How does an antibody grip a surface where lysines and arginines sit beside exposed tyrosines? The charged groups need water or a polar partner, while the rings offer greasy faces to cover. That is the problem posed by this site on the FAD assembly factor SdhE from Alphaproteobacteria. All the structures and binding effects here are predicted by computer, and none is measured.

The target sequence: MTGDAELETRRKRLLYRSVYRGNKENDILLGQFARAHIAEFGIAELDQYERLLDTGDNEIFDWITGKVEVPTEADTPVLRKLLAFRVRF

The starting antibody Fv: VH: EVQLVESGAEVKKPGSSVKVSCMASGGTFSDLHISWVRQAPGQGLEWMGGIILYLDLTNYAQKFQGRVTITADASTSTVYMELSSLRSEDTAVYYCAREVEDGSSGSYGRGLSVWGQGTTVTVSS VL: QSALTQPASLSGSPGQSITISCSGSSSNIGGYDKVSWYQQHPGKAPKLIIYDVSKRPSGVSDRLSGSKSGTTASLTISGLQAEDEADYYCSSVDEDFRIVFGGGTKLTVL

Folding the sequences together gives this model.
Amino acid sequence: MTGDAELETRRKRLLYRSVYRGNKENDILLGQFARAHIAEFGIAELDQYERLLDTGDNEIFDWITGKVEVPTEADTPVLRKLLAFRVRF
Amino acid sequence: EVQLVESGAEVKKPGSSVKVSCMASGGTFSDLHISWVRQAPGQGLEWMGGIILYLDLTNYAQKFQGRVTITADASTSTVYMELSSLRSEDTAVYYCAREVEDGSSGSYGRGLSVWGQGTTVTVSS
Amino acid sequence: QSALTQPASLSGSPGQSITISCSGSSSNIGGYDKVSWYQQHPGKAPKLIIYDVSKRPSGVSDRLSGSKSGTTASLTISGLQAEDEADYYCSSVDEDFRIVFGGGTKLTVL
């Protein structure tokens, strides 16, 4: 029965990691995105999101602004959701 | 810039609850990250919890988990801290404070730059 | 006891330098660069004097400096003055993203 508690702990950890970024724009985007979606993420989506959060802030920013195309190895369903996400400032 | 004004002193009986308000002015309310910190007479600072307003995201110190609730009302630019099941040990000054904002990364846990004046809560029979 | 350990009291003479230590663990100071320091005079709210380990807010004297090494953070006050007599608190973020405070240090300037 520890599986659900472990998932909730992981979701909370990744939610806070979403607001500990190297630039303010990423804090806002990733924070709002995670707040909206992370409760629905299962293990596969959490794995994809954690991998995304391990990515450097300049790389993420270049993807979300469209400055650089997403490489094939980073092109996940979670990243596609992030790129479609509408930020509320 | 940002100013924080807290509600007035409270005298409470054991077992009751208190709700302290913290009204913010001089900035964009949703940009604020607010913490609640208390200080019992002659004691040190004790973090109770905080809220990241644009996310409505709260975190609480383990000691207060289940007794403290932090909420916000954007229409009045006010953050609230409610502490339930009061005991005499809860007699303290309760501060609200905002996280530093200097345009750099990471807006949580960096430091509490602006403090309210403090609200004295006295719990006695 | 506090998650962060500070000496209960320190003293120094005008013009001296003094360093206040703040000992934590790998789960807070050692794991994050989120250390802040607060000065509190009697009857007053705390005042932020250092954030992000070593940054000074606008209006804070360059006589005050912060650093960390491993799991210990340090606040150094050079050129001690009478107004430096106060209580000093360190603070950090822990692995559960909670803010924790040190127990405080009473600094006396003799």

Numbering runs sequentially along each chain. The target presents a helical stretch carrying K12, R13 and Y16, a loop from Y20 to N23, and another helical stretch carrying K24, D27, Q32 and R35. Each step makes one or more replacements in the parent, meaning the best design so far.

Step 1 is heavy-chain N59R, and its predicted interface is far worse than the parent's. The asparagine in CDR-H2 rests against the target's Y16. The variant has no reliable pose, so we can only guess that a long cation fits poorly near this basic helix.

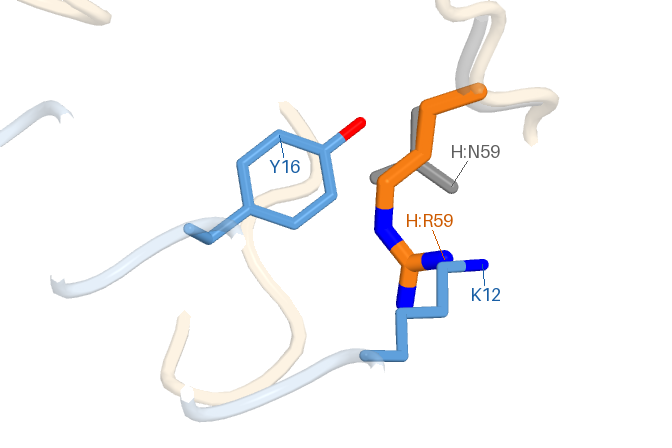
Heavy-chain N59R laid onto the parent's pose near target K12 and Y16, with the old side chain gray, the new one orange and target residues blue. In every panel, a dashed line is a polar contact in that particular model; the text goes by what most predictions agree on, which may be fewer bonds.

Step 2, heavy-chain G106E, is thought to leave binding about the same. The CDR-H3 glycine hydrogen bonds through its backbone to the target's R21 and D27. Glutamate keeps the D27 bond and adds a salt bridge to K24, but gives up the R21 bond, perhaps an even trade. The parent stays.

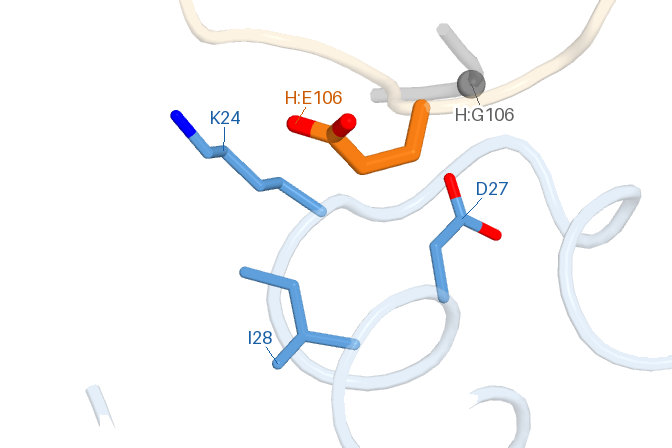
Heavy-chain G106E by target K24, D27 and I28, with the parent laid onto the new pose.

Swap in heavy-chain Y54K and Y108S with light-chain K34D, and step 3 yields a weaker predicted binder. In the parent, Y54 touches the target's D27 and I28, Y108 covers Y16 and Y20, and K34 also meets Y20. Lost ring packing may matter, but without a dependable pose no single replacement can be blamed.

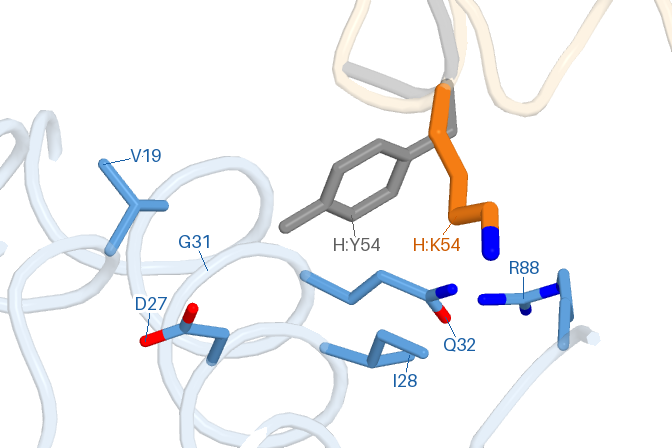
Heavy-chain Y54K laid onto the parent's pose, near target D27, I28, G31 and Q32.

Step 4 pairs heavy-chain Y54F with S105D, and the modelled interface improves. Phenylalanine gives up the hydrogen bond to the target's D27 backbone and lies against I28 and Q32. Aspartate loses the serine's bond to R21 and only grazes the target. The benefit may be indirect, since heavy-chain D31 now pairs with the target's K24 and heavy-chain H33 bonds to Y20. Both replacements carry forward.

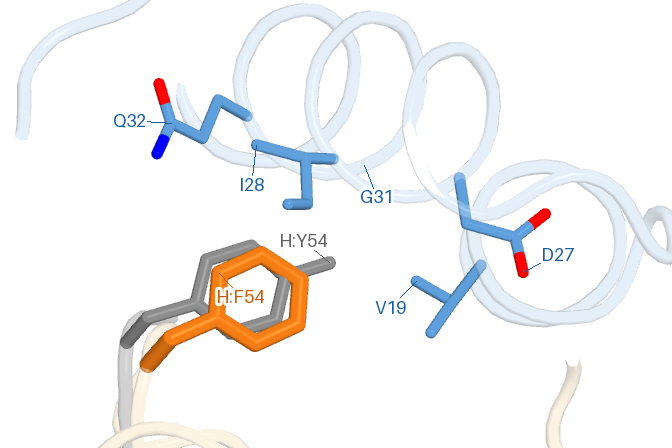
Heavy-chain Y54F near target D27, I28 and Q32.

Step 5 combines heavy-chain D31W, L55Q and D105E, which are expected to leave the antibody far less able to bind. The set removes D31's salt bridge to the target's K24 and makes a polar residue of the leucine covering G31, Q32 and R35. Either could hurt, though no trustworthy pose emerges to tell us.

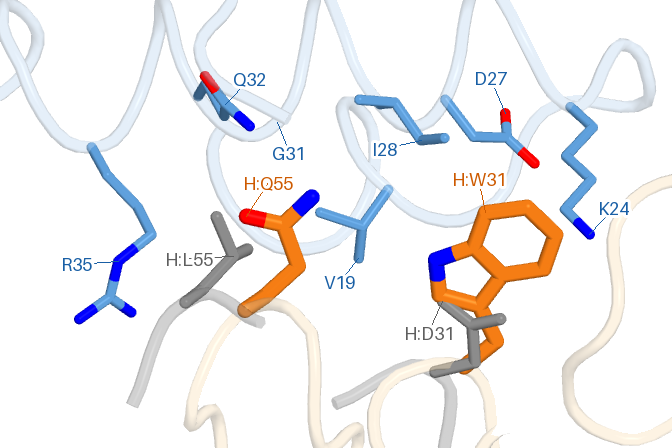
Heavy-chain L55Q and D31W near target K24, G31, Q32 and R35.

With heavy-chain R110K in step 6, the antibody ends up a stronger predicted binder. The CDR-H3 arginine simply leans on the target's Y20. Lysine keeps that contact, hydrogen bonds to the V19 backbone and forms a salt bridge with D27, so its compact charged tip seems to fit better. Heavy-chain D102 also picks up the target's K24. This becomes the parent.

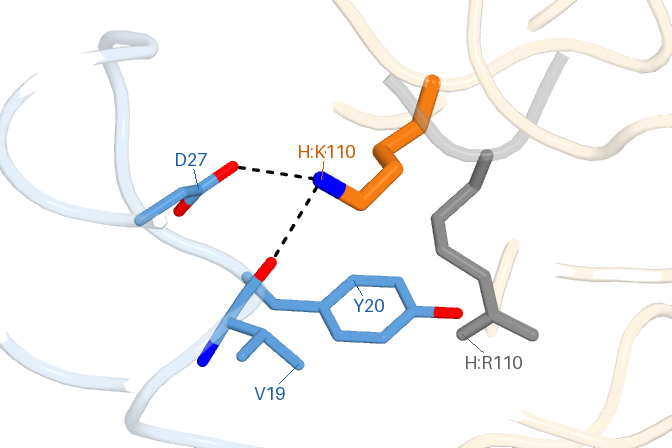
Heavy-chain R110K by target V19, Y20 and D27, with the parent laid onto the new pose.

Step 7 is heavy-chain D102W, and the computed interface is far worse. The aspartate's salt bridge to the target's K24 disappears, and tryptophan finds no lasting contact. A bulky ring is probably a poor substitute for a charge partner in this pose.

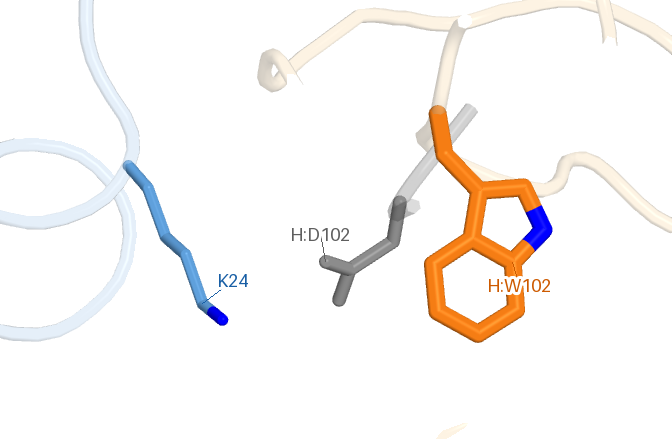
Heavy-chain D102W near target K24.

Step 8 brings heavy-chain F54D, D105T and Y108K, together predicted to strengthen binding. The pose shifts. D54 exchanges the ring's packing for a hydrogen bond to the target's Q32, and T105 bonds backbone to backbone with K24, where aspartate had no steady contact. K108 lies against Y20, whereas the tyrosine had come to sit by N23 and K24, and its backbone bonds to D27. These gains apparently outweigh the loss of heavy-chain D102's salt bridge. All three carry forward, sharing the credit.

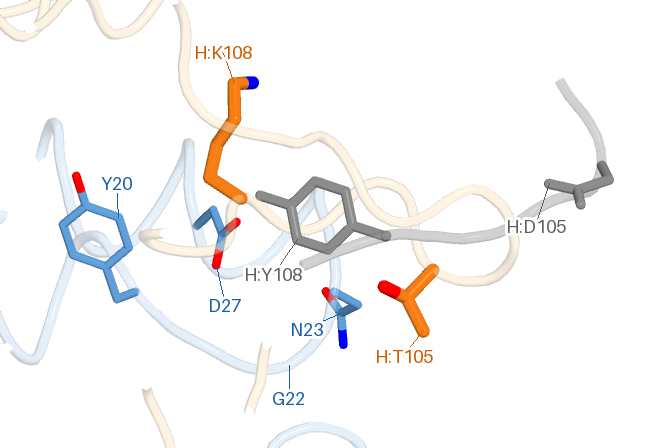
Heavy-chain Y108K and D105T by target Y20, G22, N23 and D27, with the parent laid onto the new pose.

Put in heavy-chain T105D and K108G with light-chain E95S, and step 9 gives a much weaker predicted binder. The pose moves again, with D105 leaving the target's K24 for I28 and Q32. Glycine hardly reaches Y20, and serine loses the glutamate's salt bridge to R13. The cost may be spread across these separate anchors.

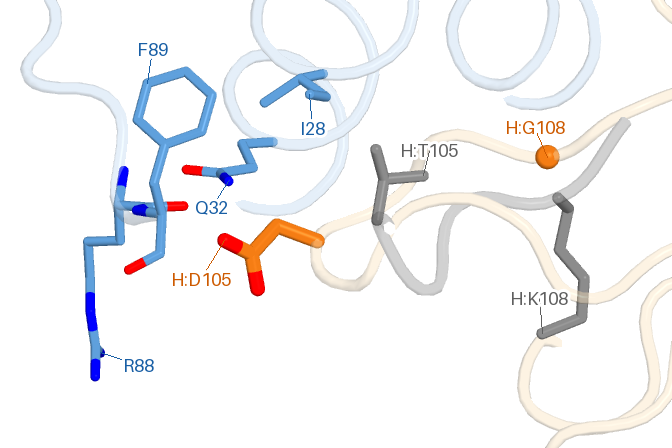
Heavy-chain T105D and K108G with target I28, Q32, R88 and F89, the parent laid onto the new pose.

For step 10, heavy-chain N59Q with S107D, the modelled interface is far worse than the parent's. Glutamine still touches the target's Y16 but loses the asparagine's hydrogen bond to K12. Aspartate forfeits the serine's bonds to the R21 backbone and D27, and puts its own negative charge beside D27. Repulsion is a plausible cause, though the pair does not isolate it.

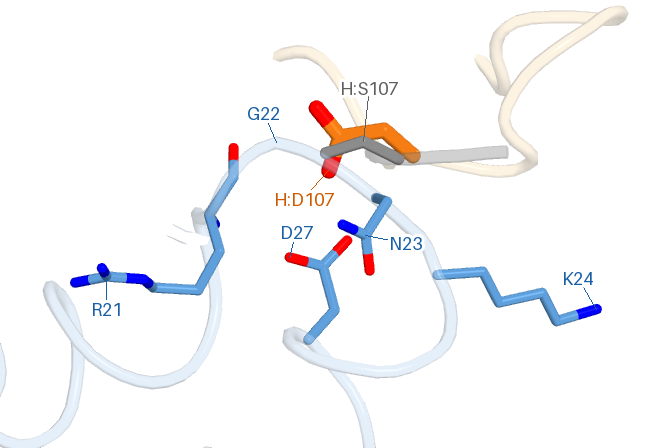
Heavy-chain S107D beside target R21, G22, N23 and D27.

Step 11, heavy-chain D56E with E101S, is thought to reduce binding. Position 56 bonds to the target's R35 through its backbone with either acid. Serine at 101 drops the salt bridge to K24, and heavy-chain D54 loses its bond to Q32. Either loss could contribute.

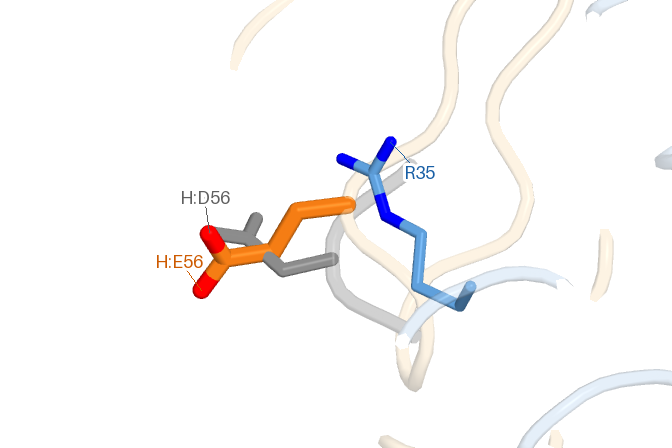
Heavy-chain D56E next to target R35.

Swap in light-chain D96V for step 12, and predicted binding gets stronger. The CDR-L3 aspartate has a salt bridge to the target's R13, while valine nestles against K12. Covering the lysine's hydrocarbon stem may be worth more than an exposed ion pair. The gain comes even though heavy-chain E101 lets go of the target's K24, and V96 joins the parent.

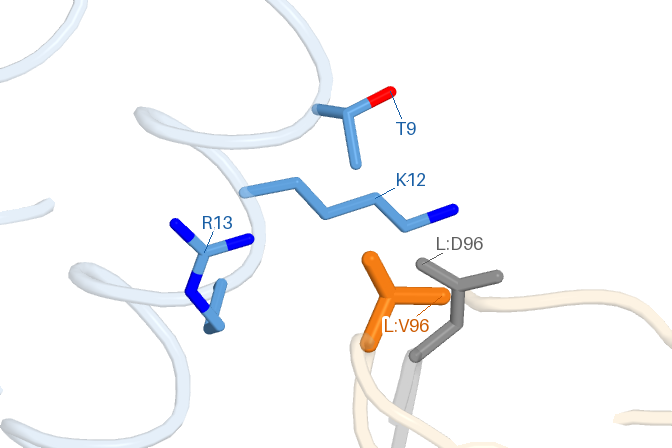
Light-chain D96V near target T9, K12 and R13.

Step 13 is light-chain K34Y, whose computed interface is about equal to the parent's. The CDR-L1 lysine only brushes the target's Y20, and tyrosine hydrogen bonds to that residue's backbone. The bond may merely repay the water it displaces, and lysine stays.

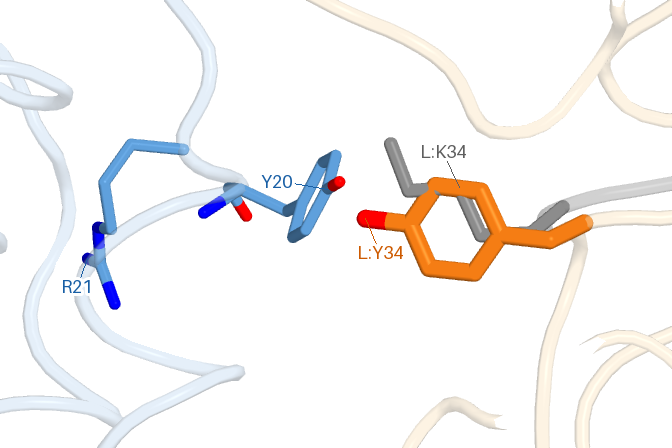
Light-chain K34Y near target Y20 and R21.

Step 14, heavy-chain D54E, is expected to leave the antibody just as able to bind. Both acids hydrogen bond to the target's Q32, which suggests some tolerance for length here. Aspartate stays.

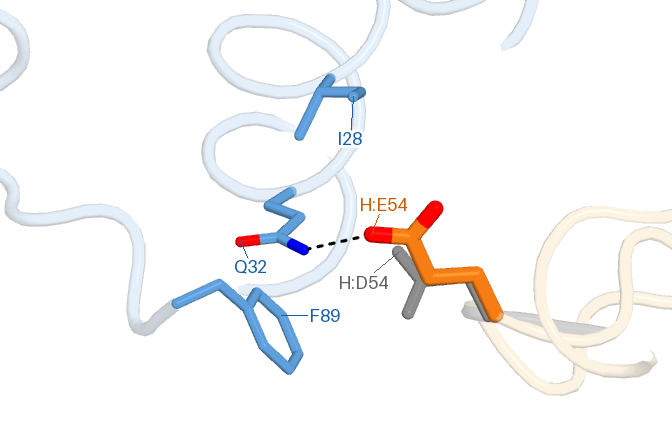
Heavy-chain D54E near target I28, Q32 and F89.

With heavy-chain L55W and S107A plus light-chain Y32V, step 15 ends up a weaker predicted binder. Tryptophan reaches the target's V19 but loses the leucine's contact with Q32 and its backbone bond to R35. Alanine still fits against G22 and N23, but lacks the hydrogen bonds to R21 and D27. Valine removes only a faint touch on R13, so the heavy-chain replacements are the likelier causes.

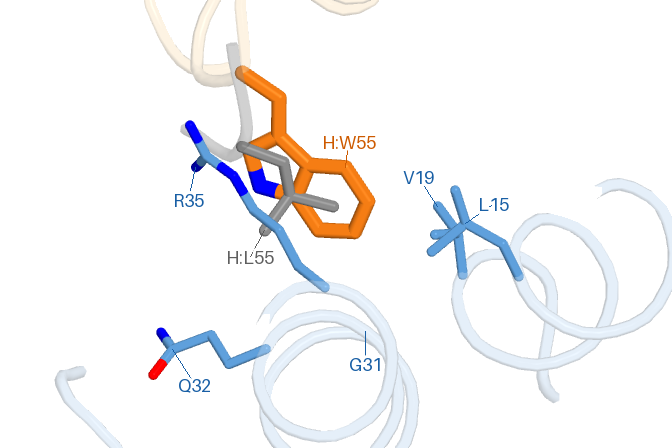
Heavy-chain L55W among target V19, G31, Q32 and R35.

Step 16 is light-chain V96F, and the modelled interface roughly matches the parent's. The ring extends valine's contact with the target's K12 to T9 and R13. A small nonpolar group seems to be enough, and valine stays.

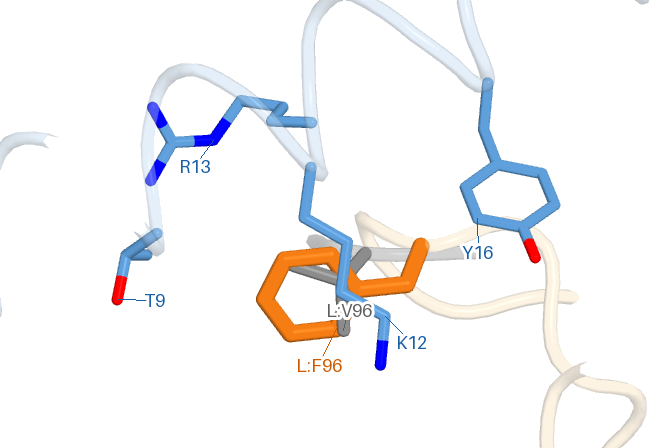
Light-chain V96F against target T9, K12 and R13.

Step 17, light-chain K34W, is predicted to weaken binding greatly. Tryptophan presses on the target's Y20, which lysine only skims, while heavy-chain E99 loses its hydrogen bond and packing there. Since tyrosine is tolerated at this position, the larger ring probably crowds the arrangement around Y20.

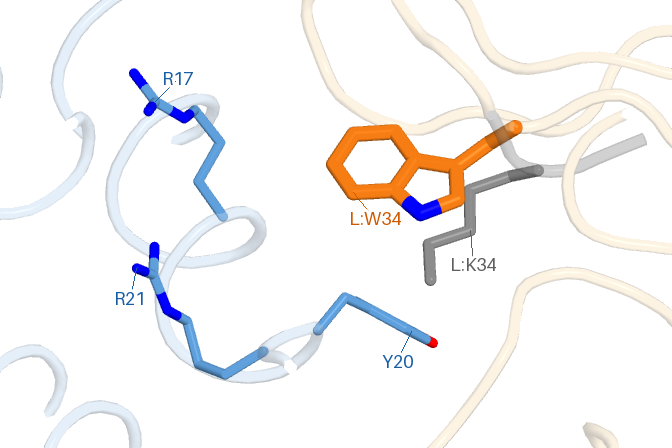
Light-chain K34W near target R17, Y20 and R21.

The best design is the one from step 12, carrying heavy-chain Y54D, S105T, Y108K and R110K with light-chain D96V. It is predicted to bind far better than the start, with a confidently modelled interface.

Its sequence: VH: EVQLVESGAEVKKPGSSVKVSCMASGGTFSDLHISWVRQAPGQGLEWMGGIILDLDLTNYAQKFQGRVTITADASTSTVYMELSSLRSEDTAVYYCAREVEDGSTGSKGKGLSVWGQGTTVTVSS VL: QSALTQPASLSGSPGQSITISCSGSSSNIGGYDKVSWYQQHPGKAPKLIIYDVSKRPSGVSDRLSGSKSGTTASLTISGLQAEDEADYYCSSVDEVFRIVFGGGTKLTVL

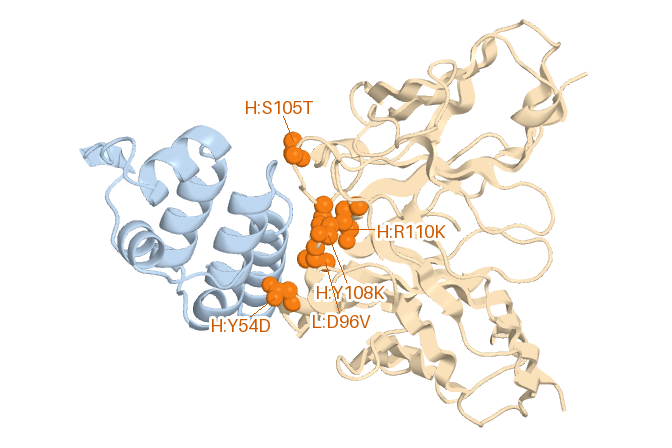
The whole final complex, with the target pale blue, the binder pale orange and side chains that differ from the start as orange spheres.

So what does this target want? The predictions favor surrounding its Y20 with hydrogen-bonding partners, heavy-chain H33 and E99, and with packing from heavy-chain K108 and K110 and light-chain F97. Along the helices they favor nonpolar cover from heavy-chain I52, L55 and L57, and valine or phenylalanine at light-chain 96 against the target's K12. Polar groups need the right partners: heavy-chain N59 for the target's K12, either acid at heavy-chain 54 for Q32, and heavy-chain S107 for D27 and the R21 backbone.

They disfavor arginine at heavy-chain 59 and tryptophan at heavy-chain 102 or light-chain 34. Less certainly, because these come with other replacements, they argue against an acid at heavy-chain 107 and against exchanging heavy-chain L55 for a polar or bulkier residue. On this charged surface, the predictions reward a good fit more consistently than an extra salt bridge.